The starting design was a nanobody that sat against the toxin CcdB from Caulobacteraceae, engaging it mainly through CDR2 and CDR3. All structures and binding effects described here were predicted by computation, and none was measured.

Target sequence: MGDASRTHRPVRHLWRRPPQLVIRQFDIIENPSPRSRQIAPYLVLVQSHLYDEGPTAVVAPLLDMPEPARVTRVSLSVQFDGKPYLLMLSELGSVERRTLGRSLGSLRDREDDIRRALDRLFTGF

Starting nanobody: QVQLQESGGGLVQPGGSLRLSCAASGFNFSFEYMNWVRQAPEKGLEWVSAIMRSAGLRYYKDSVKGRFTVSRDNAKNTLYLQMNSLKPEDAAQYYCAKLNLYTDDDYDYRGQGTQVTVSS

Residues are numbered sequentially along each chain, without an antibody numbering scheme. The binder's CDR3 ran along target residues Asn31 to Ser36 and reached the strand residues Leu43, Val59 and Val95. CDR2 lay over the target's Leu63 to Arg70. Both loops, together with framework Trp47, gathered around the target's helical Ile39, while the binder's Tyr33 and Arg53 met its Glu91.

## Step 1: Tyr33Glu and Tyr107Trp

Tyr33 in CDR1 had rested against the target's Glu91 and hydrogen-bonded to it, and Tyr107 in CDR3 had touched its Arg35. The paired replacements were predicted to destabilize the complex severely, and the parent sequence was retained. The variant could not be placed reliably on the target. Repulsion between Glu33 and Glu91 is a plausible cause, although neither replacement was tested alone.

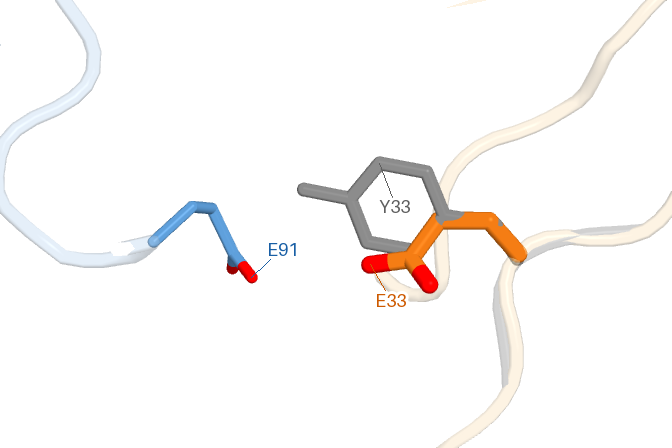
Tyr33Glu beside target Glu91, with the variant laid onto the earlier pose, the old side chain in gray, the new one in orange and the target in blue. The close-ups each come from a single predicted structure, whose polar contacts are dashed; the description keeps to bonds found in a majority of the models.

## Step 2: Tyr102Thr and Asp104Trp

In CDR3, Tyr102 had covered the target's Leu43, Val59, Gly93 and Val95 and hydrogen-bonded to the backbone of Glu91 and Gly93. Asp104 had bonded to the target's Ser33 and Arg35. Predicted affinity was lower, and the pair was discarded. Thr102 reached only target Pro61, Trp104 lay against Pro32, Ser33, Val95 and Thr99, and neighboring backbone bonds to Ser36 disappeared. Either replacement may have unseated the loop.

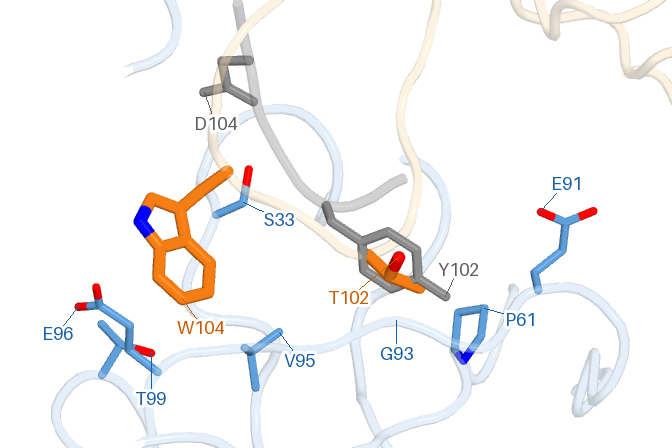
Tyr102Thr and Asp104Trp with target Ser33, Pro61, Glu91, Gly93, Val95 and Thr99.

## Step 3: Asn28Thr

Asn28 in CDR1 had made no lasting contact with the target. Threonine was predicted to be tolerated without benefit, so the parent sequence stood. It too stayed clear of the target, which probably explains the result.

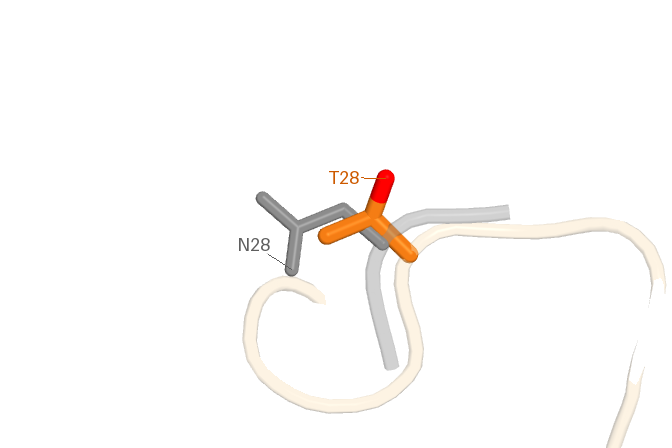
Asn28Thr, with no target residue near enough to draw.

## Step 4: Leu99Phe

Leu99 in CDR3 had leaned on the target's Ile39. Phenylalanine was predicted to stabilize the complex, and this variant became the parent sequence. Phe99 touched both Ile39 and Ser36, while the binder's Leu101 gained contact with target Glu91. The larger ring probably covered the face of the helix more fully.

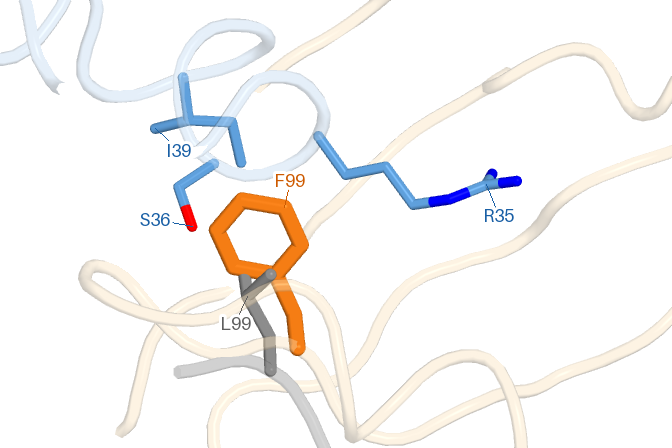
Leu99Phe with target Arg35, Ser36 and Ile39.

## Step 5: Tyr33Phe and Asp105Lys

This step removed the hydroxyl through which Tyr33 had bonded to target Glu91 and reversed the charge of Asp105, a CDR3 residue with no persistent target partner. The combination was predicted to be advantageous, and both replacements were carried forward. Phe33 still lay against Glu91, and Lys105 remained out of contact. The hydrogen bond thus seemed dispensable, but the contacts do not explain the gain or assign it to either replacement.

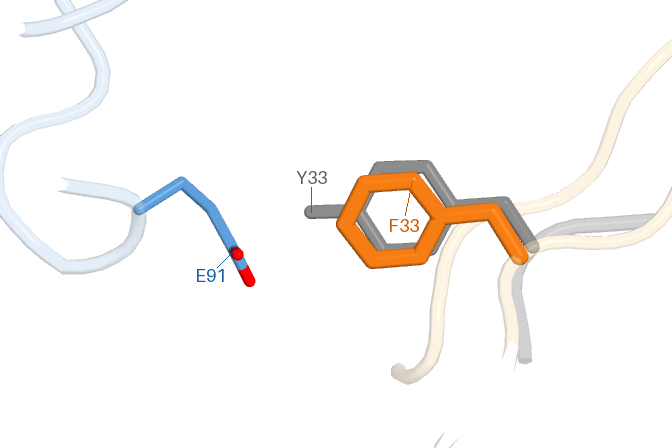
Tyr33Phe beside target Glu91.

## Step 6: Leu101Phe

Leu101 in CDR3 had touched the target's Pro61 and Glu91, with its backbone bonded to Asn31 and Ser36. The replacement was predicted to be damaging and was not kept. Phe101 additionally reached target Ala40, Leu63 and Met88, but the backbones of binder residues 101 and 102 lost their bonds to Ser36, as did that of Asp104 to Ser33. Accommodating the ring may have displaced the loop.

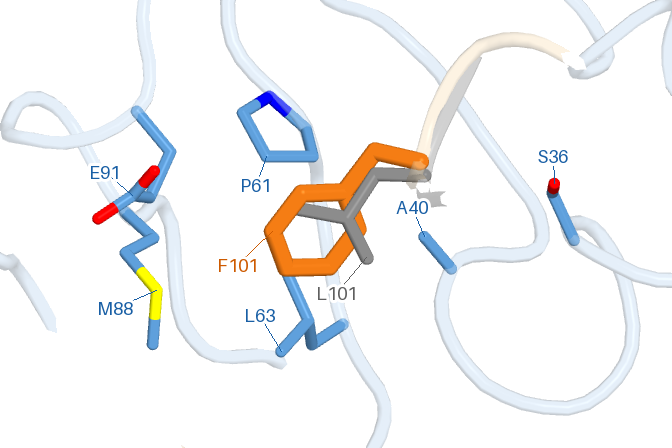
Leu101Phe among target Ser36, Ala40, Pro61, Leu63, Met88 and Glu91.

## Step 7: Ser30Asp

Ser30 in CDR1 had lain outside the interface. Predicted affinity was essentially unchanged with aspartate, and serine was retained. The added charge found no partner and was presumably too distant to matter.

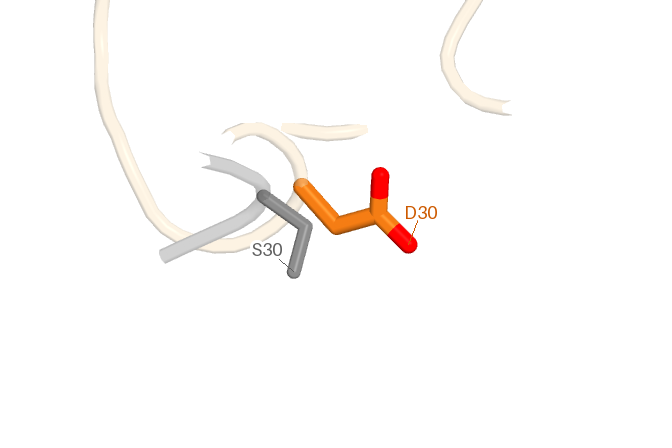
Ser30Asp, with no target residue within drawing distance.

## Step 8: Tyr59Phe

Tyr59 in CDR2 had lain across the target's Ile39, Asp64, Met65 and Pro66, hydrogen-bonding to the Asp64 backbone. Removing its hydroxyl was predicted to be neutral, leaving the parent sequence in place. Phe59 lost that bond but occupied much the same surface, touching Leu63 instead of Met65. This suggests that the ring mattered more than the hydroxyl.

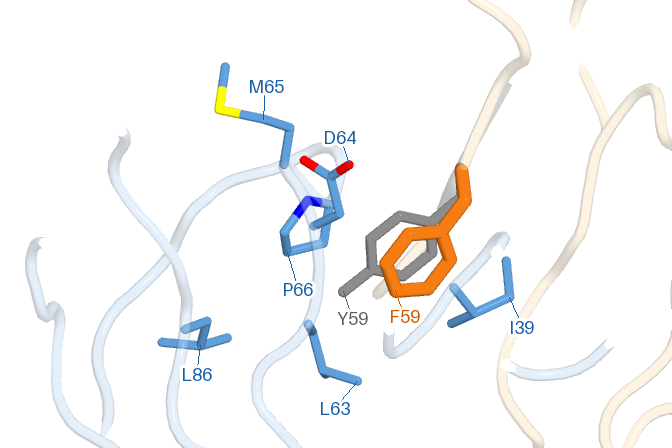
Tyr59Phe with target Ile39, Leu63 to Pro66, and Leu86.

## Step 9: Tyr59Trp

The same tyrosine, between the target's Ile39 and its Asp64 to Pro66 loop, was next replaced by tryptophan. Predicted affinity was higher, and Trp59 entered the parent sequence. It contacted target Ile39, Leu63, Asp64 and Pro66 and preserved the bond to the Asp64 backbone, while the binder's Leu101 regained contact with Ile39. The indole probably suited this site by combining a broader face with a hydrogen-bond donor.

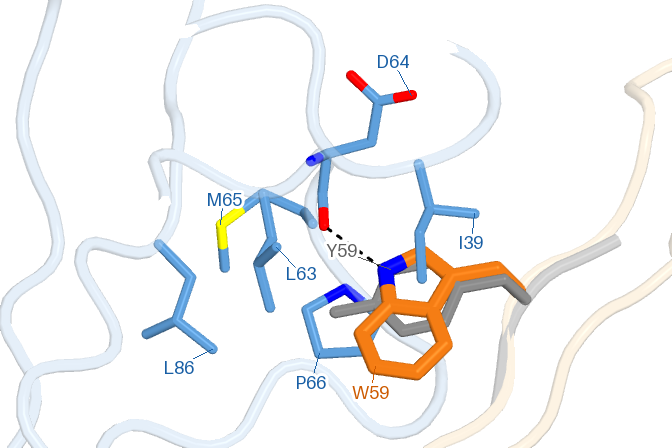
Tyr59Trp with target Ile39, Leu63 to Pro66, and Leu86.

## Step 10: Asp104Gln

Asp104 had nestled against the target's Ser33 and Arg35, hydrogen-bonding to the serine and to the arginine's backbone. Glutamine was predicted to destabilize the complex and was dropped. It only grazed target Pro32 and Ser33, and the binder's Thr103 lost its backbone bond to Ser36. A short, negatively charged side chain appears well matched to the start of this helix, where backbone amides are typically free to donate hydrogen bonds.

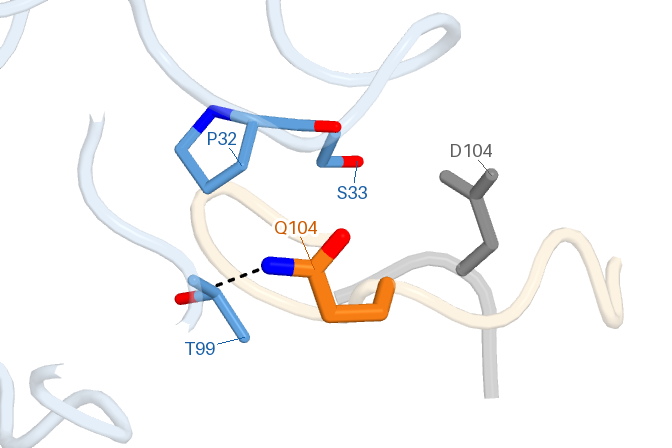
Asp104Gln near target Pro32, Ser33 and Thr99, with the old binder laid onto the new pose.

## Step 11: Trp59Arg

Trp59 had spanned the target's Ile39, Leu63, Asp64 and Pro66. With arginine, predicted affinity was far lower, so tryptophan stayed. Arg59 formed a salt bridge with Asp64 and bonded to the Ile39 backbone, but it no longer touched Leu63 or Pro66. The binder's Arg58 and Tyr60 also lost hold of target Glu67. The new polar interactions apparently could not replace a flat, hydrophobic surface.

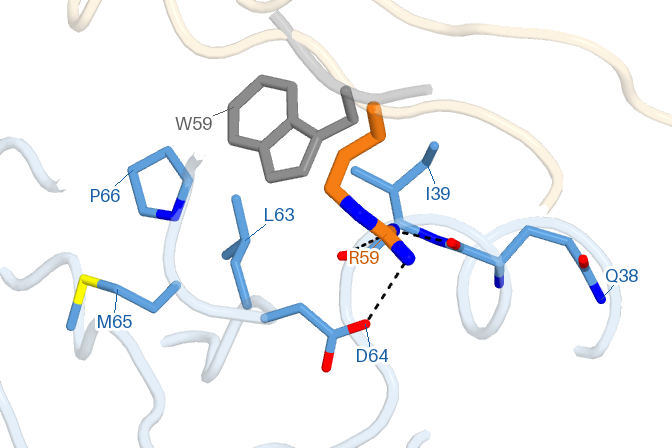
Trp59Arg with target Gln38, Ile39 and Leu63 to Pro66.

## Step 12: Tyr102His

Tyr102 had reached the target's Leu43, Val59, Leu92, Gly93 and Val95 while bonding to the Glu91 and Gly93 backbone. Histidine was predicted to be severely damaging and was not adopted. It touched target Pro61, Leu92 and Gly93 and kept the Glu91 bond, but lost Leu43, Val59, Val95 and the Gly93 bond. Binder contacts with Glu67 and Ser36 also suffered. The smaller, more polar ring probably left this hydrophobic site underfilled.

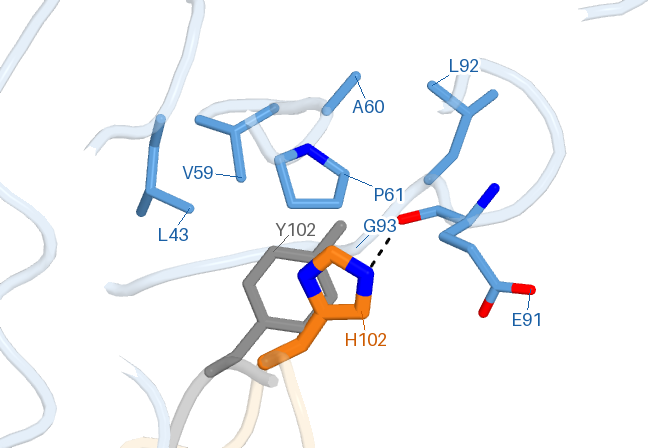
Tyr102His among target Leu43, Val59 to Pro61, and Glu91 to Gly93.

## Step 13: Thr103Ser

Thr103 in CDR3 had bonded to target Ser36 through its backbone. Serine was predicted neither to stabilize nor to destabilize the complex, and the parent sequence was unchanged. The bond persisted, suggesting that the threonine methyl group contributed little.

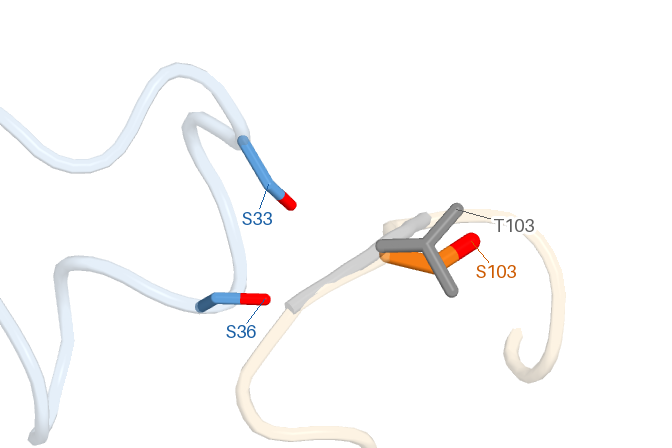
Thr103Ser with target Ser33 and Ser36.

## Step 14: Asp108Gln

Asp108, late in CDR3, had no consistent partner on the target. The replacement was predicted to be tolerated, but offered no gain and was not carried forward. Gln108 was equally unengaged, so the charge here seemed unimportant.

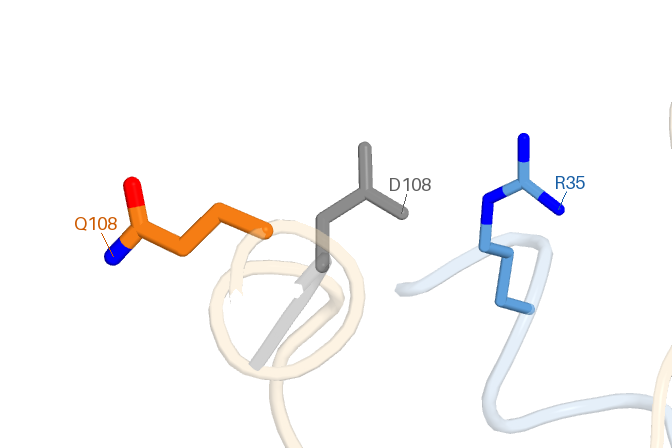
Asp108Gln with target Arg35.

## Step 15: Trp59Ile

Isoleucine replaced the indole that had bridged target Ile39 and Pro66 and bonded to the Asp64 backbone. A large destabilization of the complex was predicted, and the parent sequence was kept. Ile59 still touched Ile39, Leu63 and Pro66 but lost Asp64 entirely, and the binder's Tyr102 lost its backbone bond to Ser36. Hydrophobicity alone appeared insufficient.

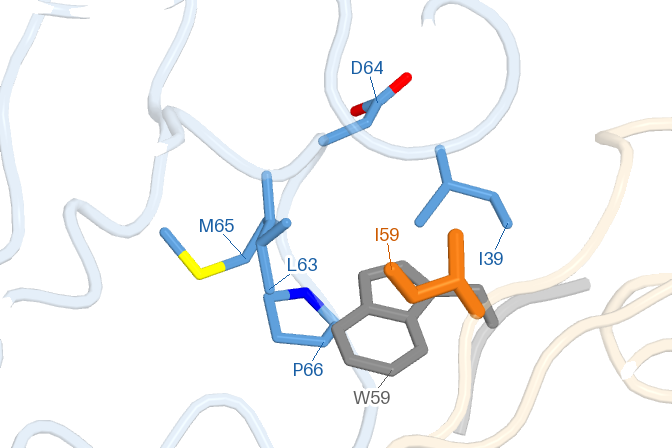
Trp59Ile with target Ile39 and Leu63 to Pro66.

## Step 16: Trp59Leu

Leucine was also tried in place of Trp59, against the target's Ile39, Leu63, Asp64 and Pro66. Predicted affinity was much lower, and the variant was set aside. Leu59 reached only Ile39 and Pro66. The binder's Met52 and Leu57 picked up contacts with target Leu63 and Met88, respectively, but these seemingly did not compensate for the missing aromatic ring.

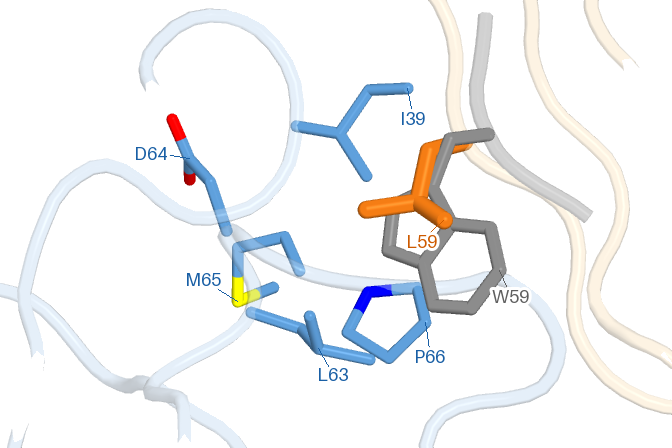
Trp59Leu with target Ile39 and Leu63 to Pro66.

## The final design and the preferences of the target

The best design in the series was that of step 9, carrying Tyr33Phe, Tyr59Trp, Leu99Phe and Asp105Lys. Its predicted affinity was far higher than that of the starting design, and its interface was modelled with confidence.

Final nanobody: QVQLQESGGGLVQPGGSLRLSCAASGFNFSFEFMNWVRQAPEKGLEWVSAIMRSAGLRWYKDSVKGRFTVSRDNAKNTLYLQMNSLKPEDAAQYYCAKFNLYTDKDYDYRGQGTQVTVSS

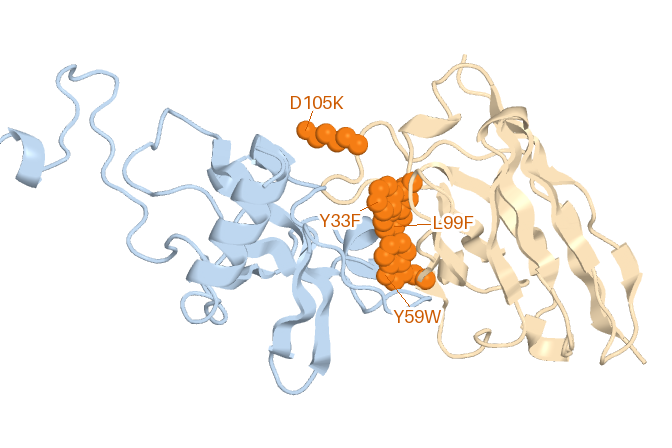
The whole final complex, with the target in pale blue, the binder in pale orange and side chains that differ from the start as orange spheres.

The predictions favored a binder with aromatic side chains on the target's hydrophobic patches. At binder position 59, facing Ile39 and Leu63 to Pro66, tryptophan was best, tyrosine and phenylalanine came next, and arginine, isoleucine and leucine were far behind. Position 99 favored phenylalanine over leucine against the target helix. Position 102 favored tyrosine, which could both reach the strand residues and bond to the target backbone. Phenylalanine suited position 33 beside target Glu91, at least alongside Lys105, whereas an acidic residue there remained suspect.

The predictions also favored preserving the hydrogen bonds from CDR3 to the target's Ser33 and Ser36, with leucine at binder position 101 and aspartate at 104. They argued against enlarging either residue, even where that added contacts, and against shrinking Tyr102. The replacements tried at binder positions 28, 30, 103 and 108 made little predicted difference.